Antibody mutations at the surface of a Fusobacterium MazG protein

The starting design is an antibody Fv modelled against a MazG nucleotide pyrophosphohydrolase domain-containing protein from Fusobacterium. All structures and outcomes here are computed rather than measured, so read each binding effect as a prediction.

Target sequence: MIKYNSDIEILLNNQSSEVNKTIVIEELSELQKEICKDLRGYYRREEIKEEMADVYICLQLLKEIYNFSDEELEKMYRRKMIRNIQRIKEG

Starting design: VH: EVQLQQSGAELVKPGASVKLSCKASGYTFTNHDMHWVKQRPGRGLEWIGRIYPGIDLTKYNLKFKSKATLTVDKPSSTAYMQLSSLTSEDSAVYYCARSGGPGLRGILYWGQGTTLTVSS VL: QAVVTQESALTTSPGETVTLTCRSSTGAVRYDNWANWVQEKPRHLFTGLIGGVSNRVPGVPARFSGSLIGNKAALTITGAQTEDEAIYFCALKHDTDWVFGGGTKLTVL

This is the structural model for those sequences.
Amino acid sequence: MIKYNSDIEILLNNQSSEVNKTIVIEELSELQKEICKDLRGYYRREEIKEEMADVYICLQLLKEIYNFSDEELEKMYRRKMIRNIQRIKEG
Amino acid sequence: EVQLQQSGAELVKPGASVKLSCKASGYTFTNHDMHWVKQRPGRGLEWIGRIYPGIDLTKYNLKFKSKATLTVDKPSSTAYMQLSSLTSEDSAVYYCARSGGPGLRGILYWGQGTTLTVSS
Amino acid sequence: QAVVTQESALTTSPGETVTLTCRSSTGAVRYDNWANWVQEKPRHLFTGLIGGVSNRVPGVPARFSGSLIGNKAALTITGAQTEDEAIYFCALKHDTDWVFGGGTKLTVL
Repeated sequence: MIKYNSDIEILLNNQSSEVNKTIVIEELSELQKEICKDLRGYYRREEIKEEMADVYICLQLLKEIYNFSDEELEKMYRRKMIRNIQRIKEG
Repeated sequence: EVQLQQSGAELVKPGASVKLSCKASGYTFTNHDMHWVKQRPGRGLEWIGRIYPGIDLTKYNLKFKSKATLTVDKPSSTAYMQLSSLTSEDSAVYYCARSGGPGLRGILYWGQGTTLTVSS
Repeated sequence: QAVVTQESALTTSPGETVTLTCRSSTGAVRYDNWANWVQEKPRHLFTGLIGGVSNRVPGVPARFSGSLIGNKAALTITGAQTEDEAIYFCALKHDTDWVFGGGTKLTVL
């Protein structure tokens, strides 16, 4: 899953959960925008990489804000991957 | 095996300053907030503030902003709290305590406390 | 300005289930107030029990559990033991500051 980076402690402890959630919404929309640009023929490799990094940070923030353990997220990840593969096999 | 070893009891006079220490071991000192907490006789706990040693970033309870100064010495993994202009109201037990870390939000690993007595 | 309120005292018996609560003056206690619980025993011995509402600190007995019940954070001791006689504090994060409750003295008779 996502490796812990202790620098998220700065964000978690110096900003409210509301501020951090707002940042998450903004960063998710930035990655969406870059994927949309690529689908319209404007591929920007470095910008996609940047926004993916921001989303990794955001997922770590959400894990701590919502009190999820790495173990329970890993179990959910495995369940979802099995479901996705099954959908492909059925199609 | 997070361990927080605090300095010994202090007896000081009104108007003086004191610097309390908290030596950390068993974890990467720069990666976790260190909190300071005051306990007056009885049951109450008051959050004084915190410092993130990695970048010396502090936050204080407004009540203590002019009373306490939090610092660290990274090479020795030691946190400090200086209390200034001491009065009898500052007589208390003071704790350092570390944040819990990943998946453990809160103030969860405590030192043994330092008793401060302010007396004339 | 937030005030965190706990029962001042509770009495239970060995083997019983007891629940301590933690209420905030600002409204319902939420998952992101990061309710956490610490036990104080004689000679200023503080032991963290629960962080992030419900996550047990490694080494803490399984009889200690944390939850949100209604508008409060709760610490439940399932099958209380005589050594659980102690003072229990909760703390809540409001914005970037922490606020402790007044503590609950638990007596186990």

The prefixes H: and L: mark the antibody's heavy and light chains, each numbered sequentially, and residues without a prefix belong to the target.

The heavy chain lies along the target helix running from S6 to N14. H:Y52 rests on E9 and I10, H:D33 and H:R50 hydrogen-bond to N13, and H:R105 forms salt bridges with E9 and E64. In the light chain, L:Y31 and L:W34 cover the area around I65, while L:D32 pairs with K21. Each mutant is made from the incumbent, the best design so far, and compared with it.

Q: How do H:Y52F and H:G101N change binding to the target?

A: They leave predicted binding about as it is, and neither is kept. Without the hydroxyl, H:F52 in CDR-H2 loses the hydrogen bond to the S6 backbone, but its ring still covers E9 and I10, which may suffice. H:N101 in CDR-H3 finds no lasting contact.

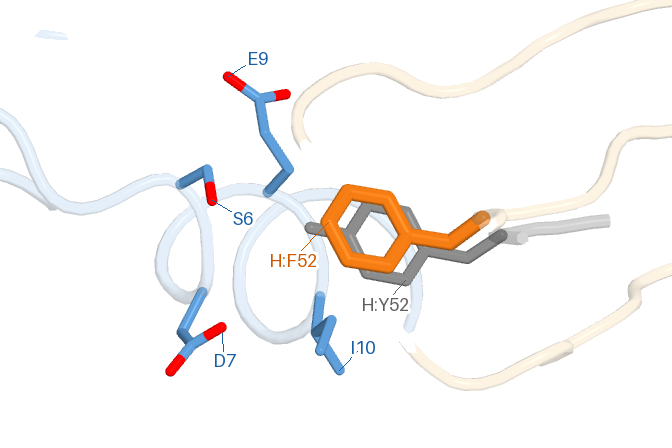
H:Y52F is shown beside S6, D7, E9 and I10, with the old side chain gray, the new one orange and target residues blue. Throughout, dashed lines are the polar contacts of just the one model drawn; the text follows the consensus of the predictions, so the two can differ.

Q: Does pairing H:R50W with H:I55L improve binding, or is it a liability?

A: Neither; it is predicted to be neutral, so the incumbent stays. In CDR-H2, tryptophan trades arginine's hydrogen bonds to N13 and N14 for broader packing across I10, N13 and N14, perhaps an even exchange. H:L55 only grazes I10, where isoleucine sits snugly.

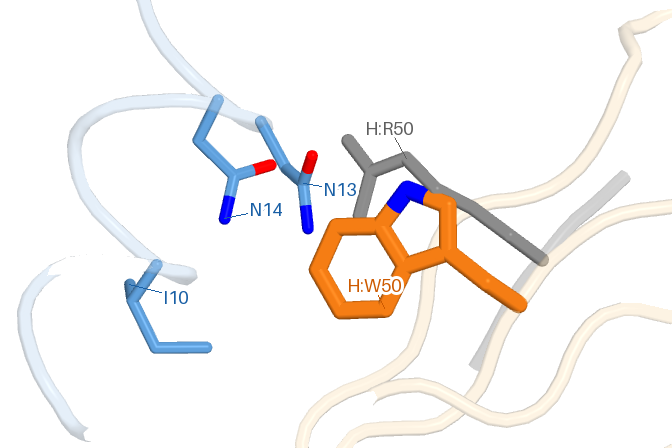
H:R50W is shown with I10, N13 and N14.

Q: Does the mutant with H:N31S and L:W34H hold the target more tightly?

A: Seemingly yes, by prediction, and it becomes the incumbent. H:S31 in CDR-H1 keeps the hydrogen bond to S6. In CDR-L1, histidine stays against I65 and bonds to N67, giving up tryptophan's contact with L12 and its bonds to the E64 and I65 backbone. A smaller polar ring may suit this spot, though the credit cannot be divided between the mutations.

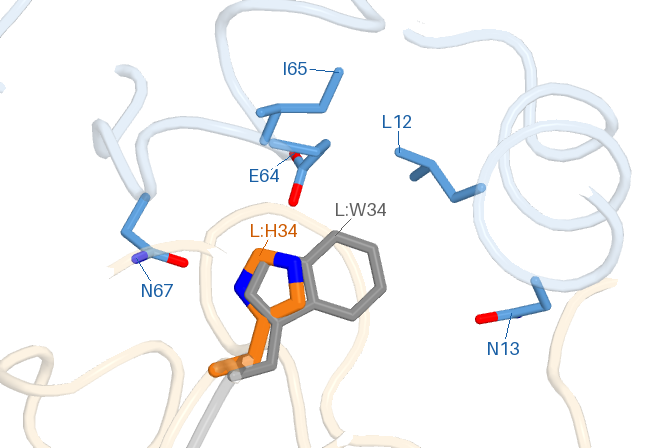
L:W34H is shown with L12, E64, I65 and N67.

Q: What do H:Y52L and H:G101H do to binding?

A: They sharply erode predicted binding and are dropped. The mutant cannot be placed reliably on the target, so its contacts are unknown. Leucine lacks the flat ring that tyrosine and phenylalanine lay over E9 and I10, but histidine replacing a tiny glycine near E9 and E64 could also be responsible.

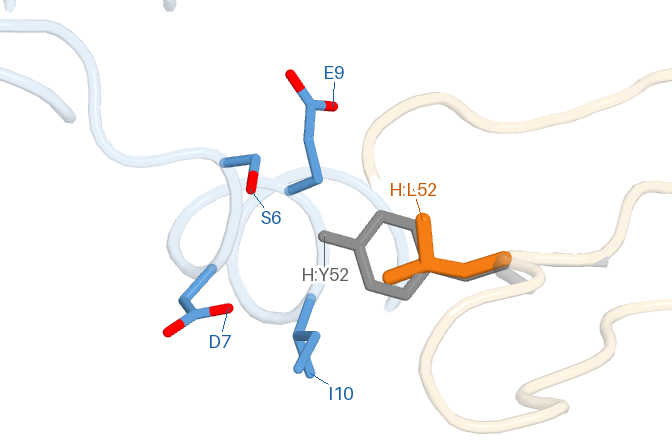
H:Y52L is shown with S6, D7, E9 and I10.

Q: Are H:G103N and L:D32Q an improvement or a liability?

A: They are a predicted liability, and the incumbent stands. H:N103 keeps its backbone bond to E64 and adds contacts with K63 and S69, while L:Q32 touches S17 without aspartate's hydrogen bond. Losing that bond, a negative charge near K21 or glycine's flexibility may outweigh the additions.

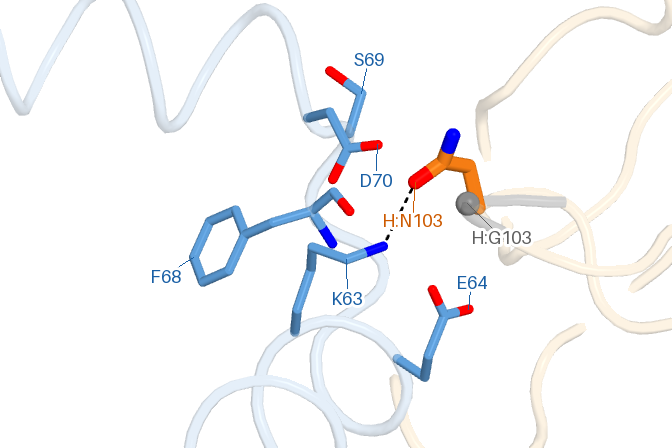
H:G103N is shown with K63, E64 and S69.

Q: Do H:R50K and H:L57M tighten the antibody's grip?

A: Seemingly not; the modelled grip loosens, and both are discarded. Lysine retains the charge and still lies against N13, but loses arginine's hydrogen bonds to N13 and N14. Methionine meets N14 much as leucine does. Positive charge alone appears not to be what H:50 contributes.

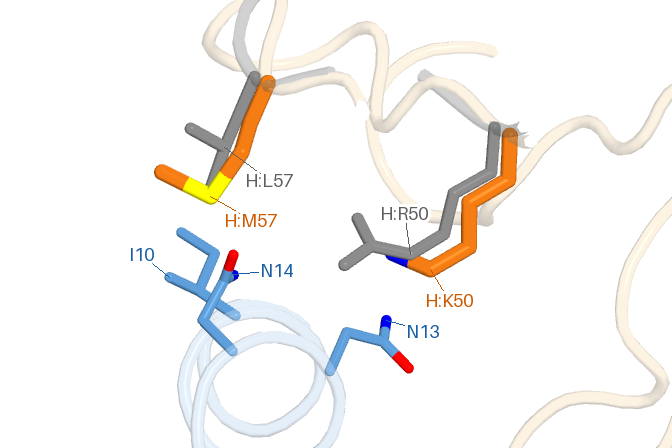
H:R50K and H:L57M are shown with I10, N13 and N14.

Q: How does binding respond to H:L57P and L:T96I?

A: It is predicted to stay much the same, so neither is adopted. Proline gives up leucine's contact with N14, and isoleucine in CDR-L3 covers N13, N14 and Q15 as threonine does. The contact between H:57 and N14 therefore looks dispensable.

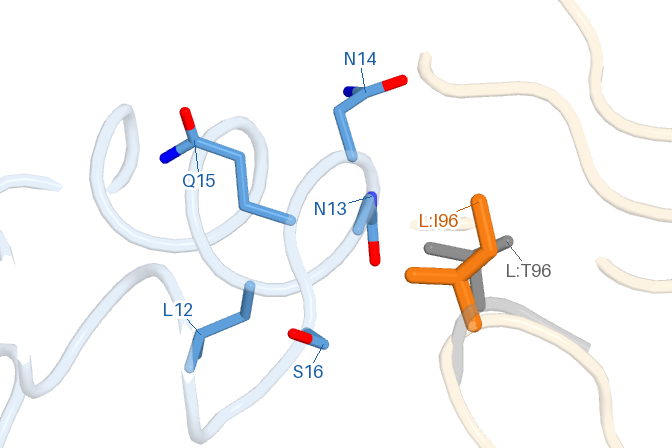
L:T96I is shown with N13, N14 and Q15.

Q: Do H:D33V and L:Y31E help binding or hurt it?

A: They hurt predicted binding badly and are rejected, with no trustworthy pose to inspect. Valine removes an acid close to E9, but cannot supply aspartate's hydrogen bond to N13. Glutamate puts a charge where tyrosine bonds to K21 and covers the hydrophobic I65 and Y66. Either change could be costly.

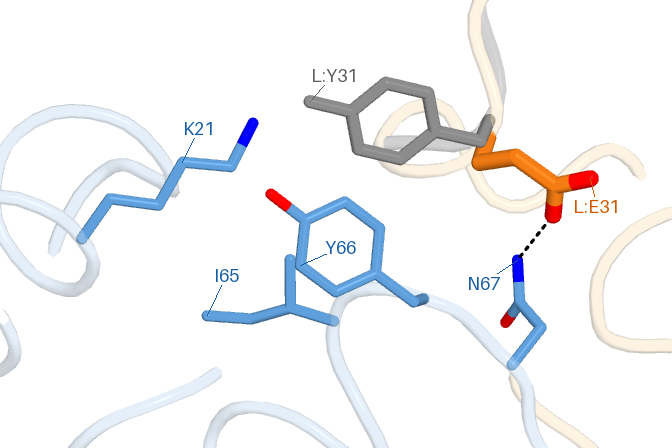
L:Y31E is shown with K21, I65, Y66 and N67.

Q: Does the mutant carrying H:R50Y and L:K93N hold on more firmly?

A: Seemingly not; its predicted hold is far weaker, and it is set aside. Tyrosine still touches N13 and bonds to N14, but loses the bond to the N13 backbone. In CDR-L3, the shorter asparagine loses lysine's bonds to N13 and the L12 backbone. Together they may loosen the anchoring at this end of the helix.

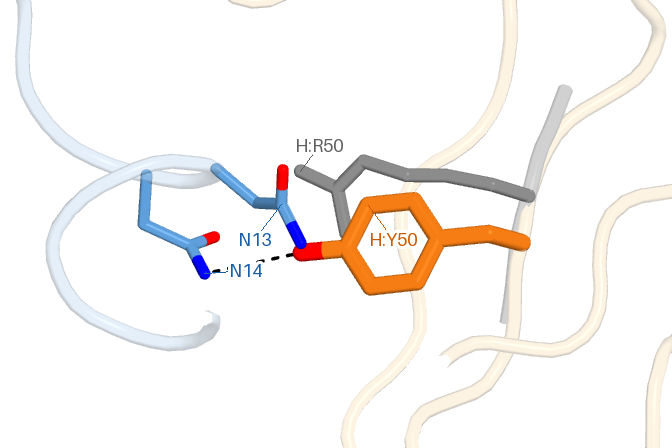
H:R50Y is shown with N13 and N14.

Q: What effect do H:Y52H and L:K93R have on binding?

A: They leave computed binding about level, and the incumbent remains. Histidine keeps contact with I10 but loses tyrosine's hold on S6, D7 and E9. Arginine bonds to the backbone of L12 and Q15, suggesting that another long hydrogen-bond donor can serve at L:93, and perhaps offset those losses.

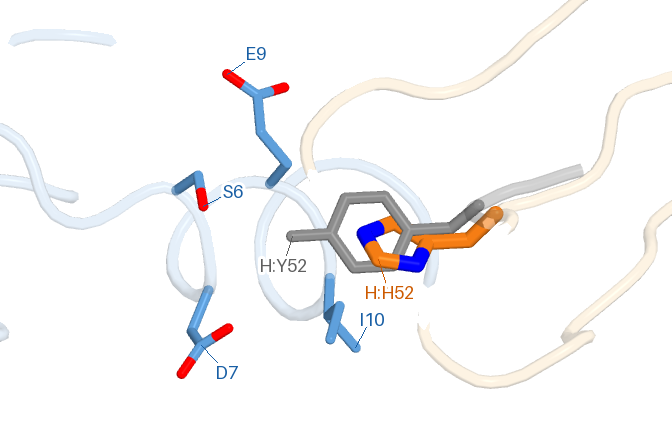
H:Y52H is shown with S6, D7, E9 and I10.

Q: Is H:R105E with L:Y31R an asset or a liability?

A: It is a severe predicted liability and is not kept. No dependable pose emerges. Glutamate would be expected to repel E9 and E64, the acids that H:R105 bridges, while arginine at L:31 removes the ring from I65 and Y66 and could bring positive charge near K21.

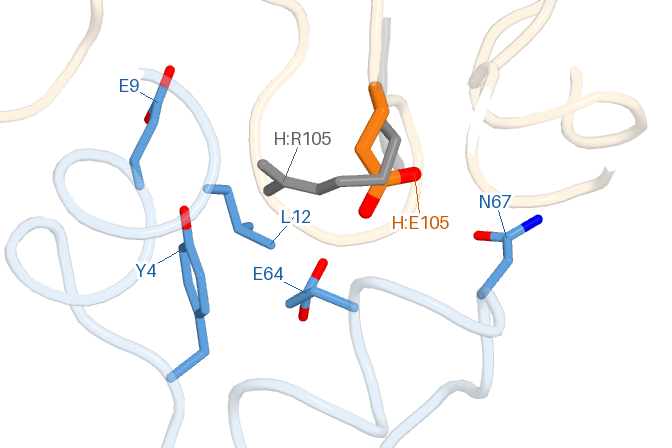
H:R105E is shown with E9, L12 and E64.

Q: Do H:R50S and L:K93N give a tighter hold?

A: Apparently not; the computed hold slackens, and the incumbent stays. Neither short side chain keeps steady contact, so the old bonds to L12, N13 and N14 go, as does the bridge from H:R105 to E64. Alongside the same L:K93N, serine costs less than tyrosine at H:50 despite touching less, a difference the contacts do not readily explain.

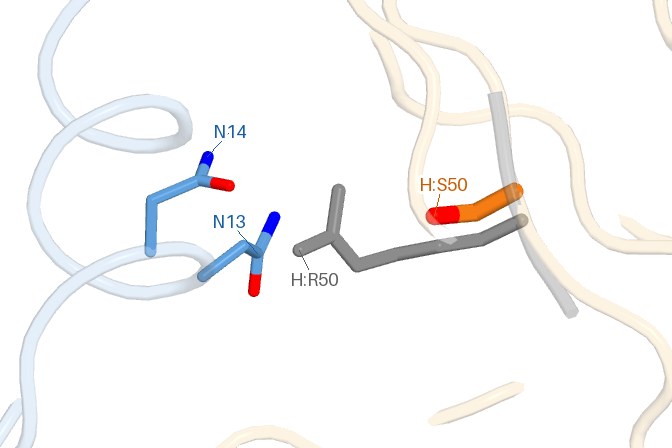
H:R50S is shown with N13 and N14.

Q: How do H:R50N and H:G103K alter binding?

A: They greatly weaken it in the prediction, leaving the pose uncertain, and both are dropped. Asparagine may be too short to reproduce arginine's bonds to N13 and N14. Lysine replaces the glycine whose backbone bonds to E64, and any side chain there might strain CDR-H3.

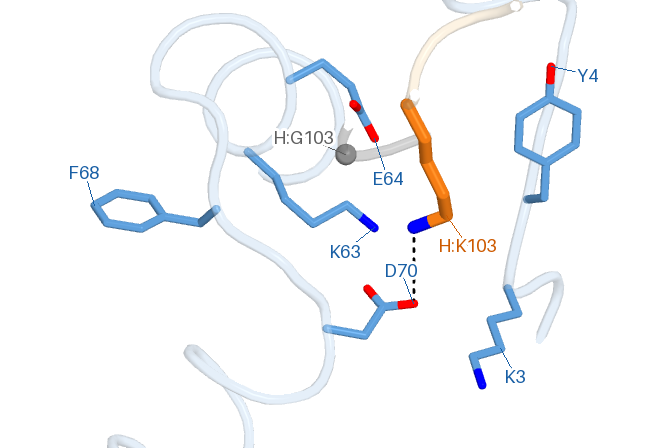
H:G103K is shown with Y4, K63, E64 and D70.

Q: Do H:S31D and L:Y31T improve binding or work against it?

A: They are predicted to work against it and are not retained. Aspartate preserves the hydrogen bond to S6. Threonine keeps the contact with Y66 and the backbone bond to N67, but no longer reaches K21 or I65, which makes the lost tyrosine the likelier cause.

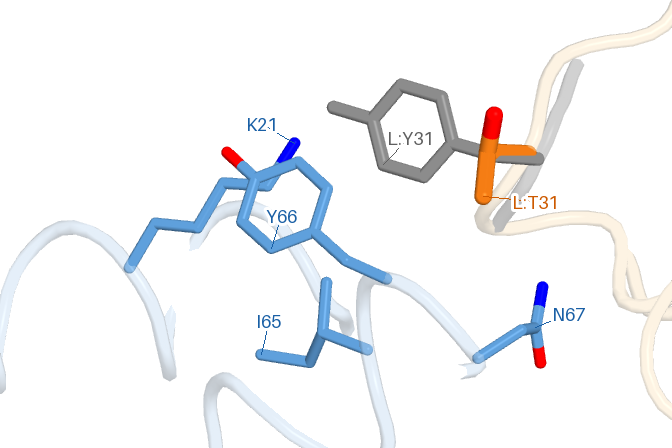
L:Y31T is shown with K21, I65, Y66 and N67.

Q: Does the mutant with H:G101K and L:V53Q grip more tightly?

A: Seemingly not; its modelled grip is looser, so it is passed over. Lysine finds no stable partner despite the nearby E9 and E64, and glutamine in CDR-L2 only brushes N67, as valine does. The cost may be indirect, since H:Y52 slips off E9 and other contacts shift.

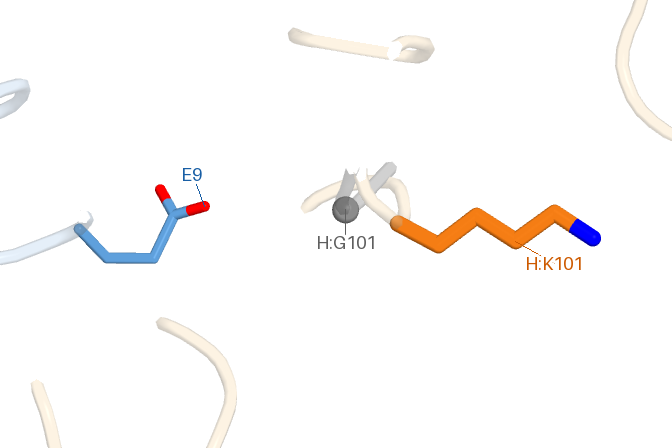
H:G101K is shown with E9.

Q: What happens to binding with H:R50L and H:P102S?

A: Predicted binding gets a boost, and both mutations join the incumbent. Leucine lies against N13 without arginine's hydrogen bonds. Serine in CDR-H3 keeps proline's contact with Y4 and adds hydrogen bonds to K63 and E64, charged partners that suit a hydroxyl. H:Y52 also engages S6 and D7 more fully, although H:S31 loses its bond to S6. Either mutation, or both, may supply the gain.

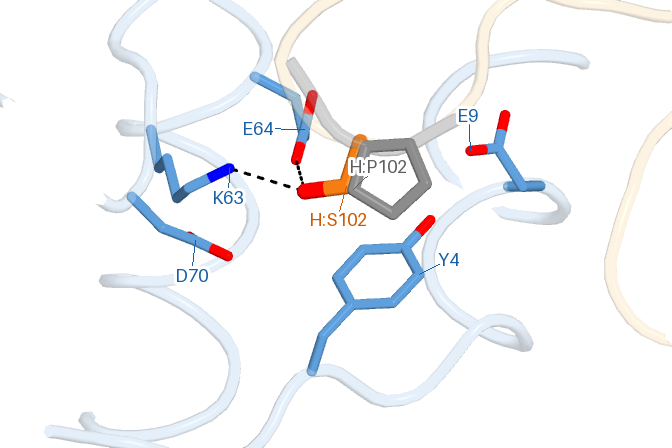
H:P102S is shown with Y4, K63 and E64.

Q: Does combining H:I55K with H:D56E improve binding, or is it a liability?

A: It improves predicted binding, and this mutant becomes the incumbent. Lysine in CDR-H2 preserves isoleucine's packing against I10 while its charged tip forms a salt bridge with D7. Neither acid at H:56 makes steady contact, so the bridge is a plausible explanation, though the mutations are not tested apart.

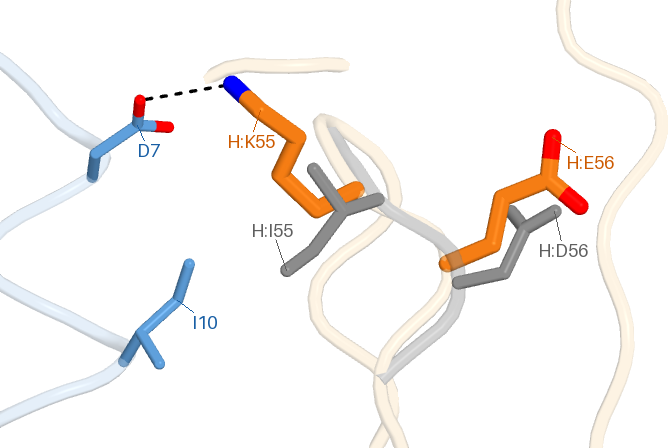
H:I55K and H:D56E are shown with D7 and I10.

Q: Does the mutant with H:Y52E and L:Y31R cling more tightly?

A: Seemingly not; its predicted grip is far looser, with no reliable pose, and it is rejected. It removes the tyrosines that cover I10 on one side and I65 and Y66 on the other. It also risks repulsion, putting glutamate near D7 and E9 and arginine near K21.

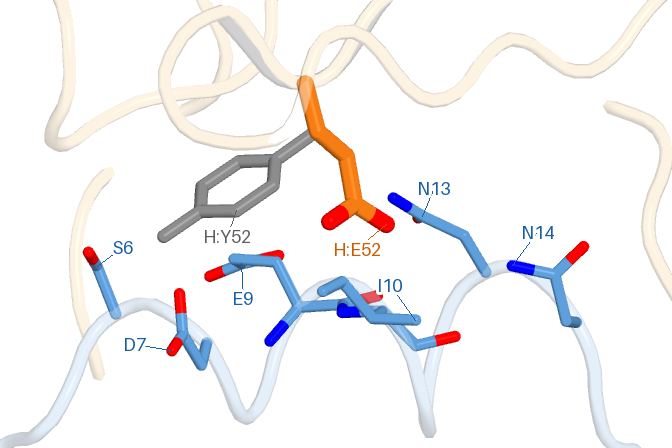
H:Y52E is laid onto the earlier design's pose, beside S6, D7, E9 and I10.

The best design overall carries H:N31S, H:R50L, H:I55K, H:D56E, H:P102S and L:W34H. It is predicted to bind far better than the starting design, and its interface is modelled with confidence.

Final design: VH: EVQLQQSGAELVKPGASVKLSCKASGYTFTSHDMHWVKQRPGRGLEWIGLIYPGKELTKYNLKFKSKATLTVDKPSSTAYMQLSSLTSEDSAVYYCARSGGSGLRGILYWGQGTTLTVSS VL: QAVVTQESALTTSPGETVTLTCRSSTGAVRYDNHANWVQEKPRHLFTGLIGGVSNRVPGVPARFSGSLIGNKAALTITGAQTEDEAIYFCALKHDTDWVFGGGTKLTVL

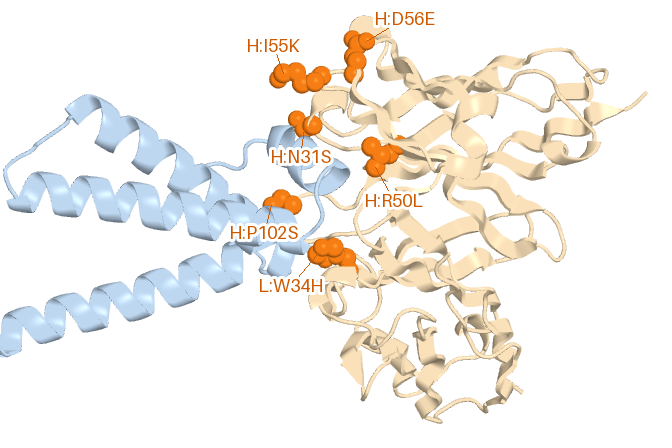
The whole final complex is shown with the target pale blue, the binder pale orange and the side chains that differ from the start as orange spheres.

What does this target want from a binder? Because the mutations come in pairs, preferences at single positions are inferences. Along the helix bearing D7, E9 and I10, the predictions favor an aromatic ring at H:52 and a lysine at H:55 that can both pack and pair with an acid. Around E64 they favor a positive H:R105, a small hydrogen-bonding serine at H:102 and glycine at H:103. Near I65 and N67 they favor tyrosine at L:31 and histidine at L:34, while the L12 backbone suits a long donor, lysine or arginine, at L:93. Beside N13, the best design keeps the hydrogen bond from H:D33, and H:50 need not be charged, since leucine serves there alongside H:S102.

The predictions disfavor mutants that strip the ring from H:52 or L:31, shorten L:93 to asparagine, add a side chain at H:103, or put an acid at H:52 or H:105, facing the target's own acidic residues.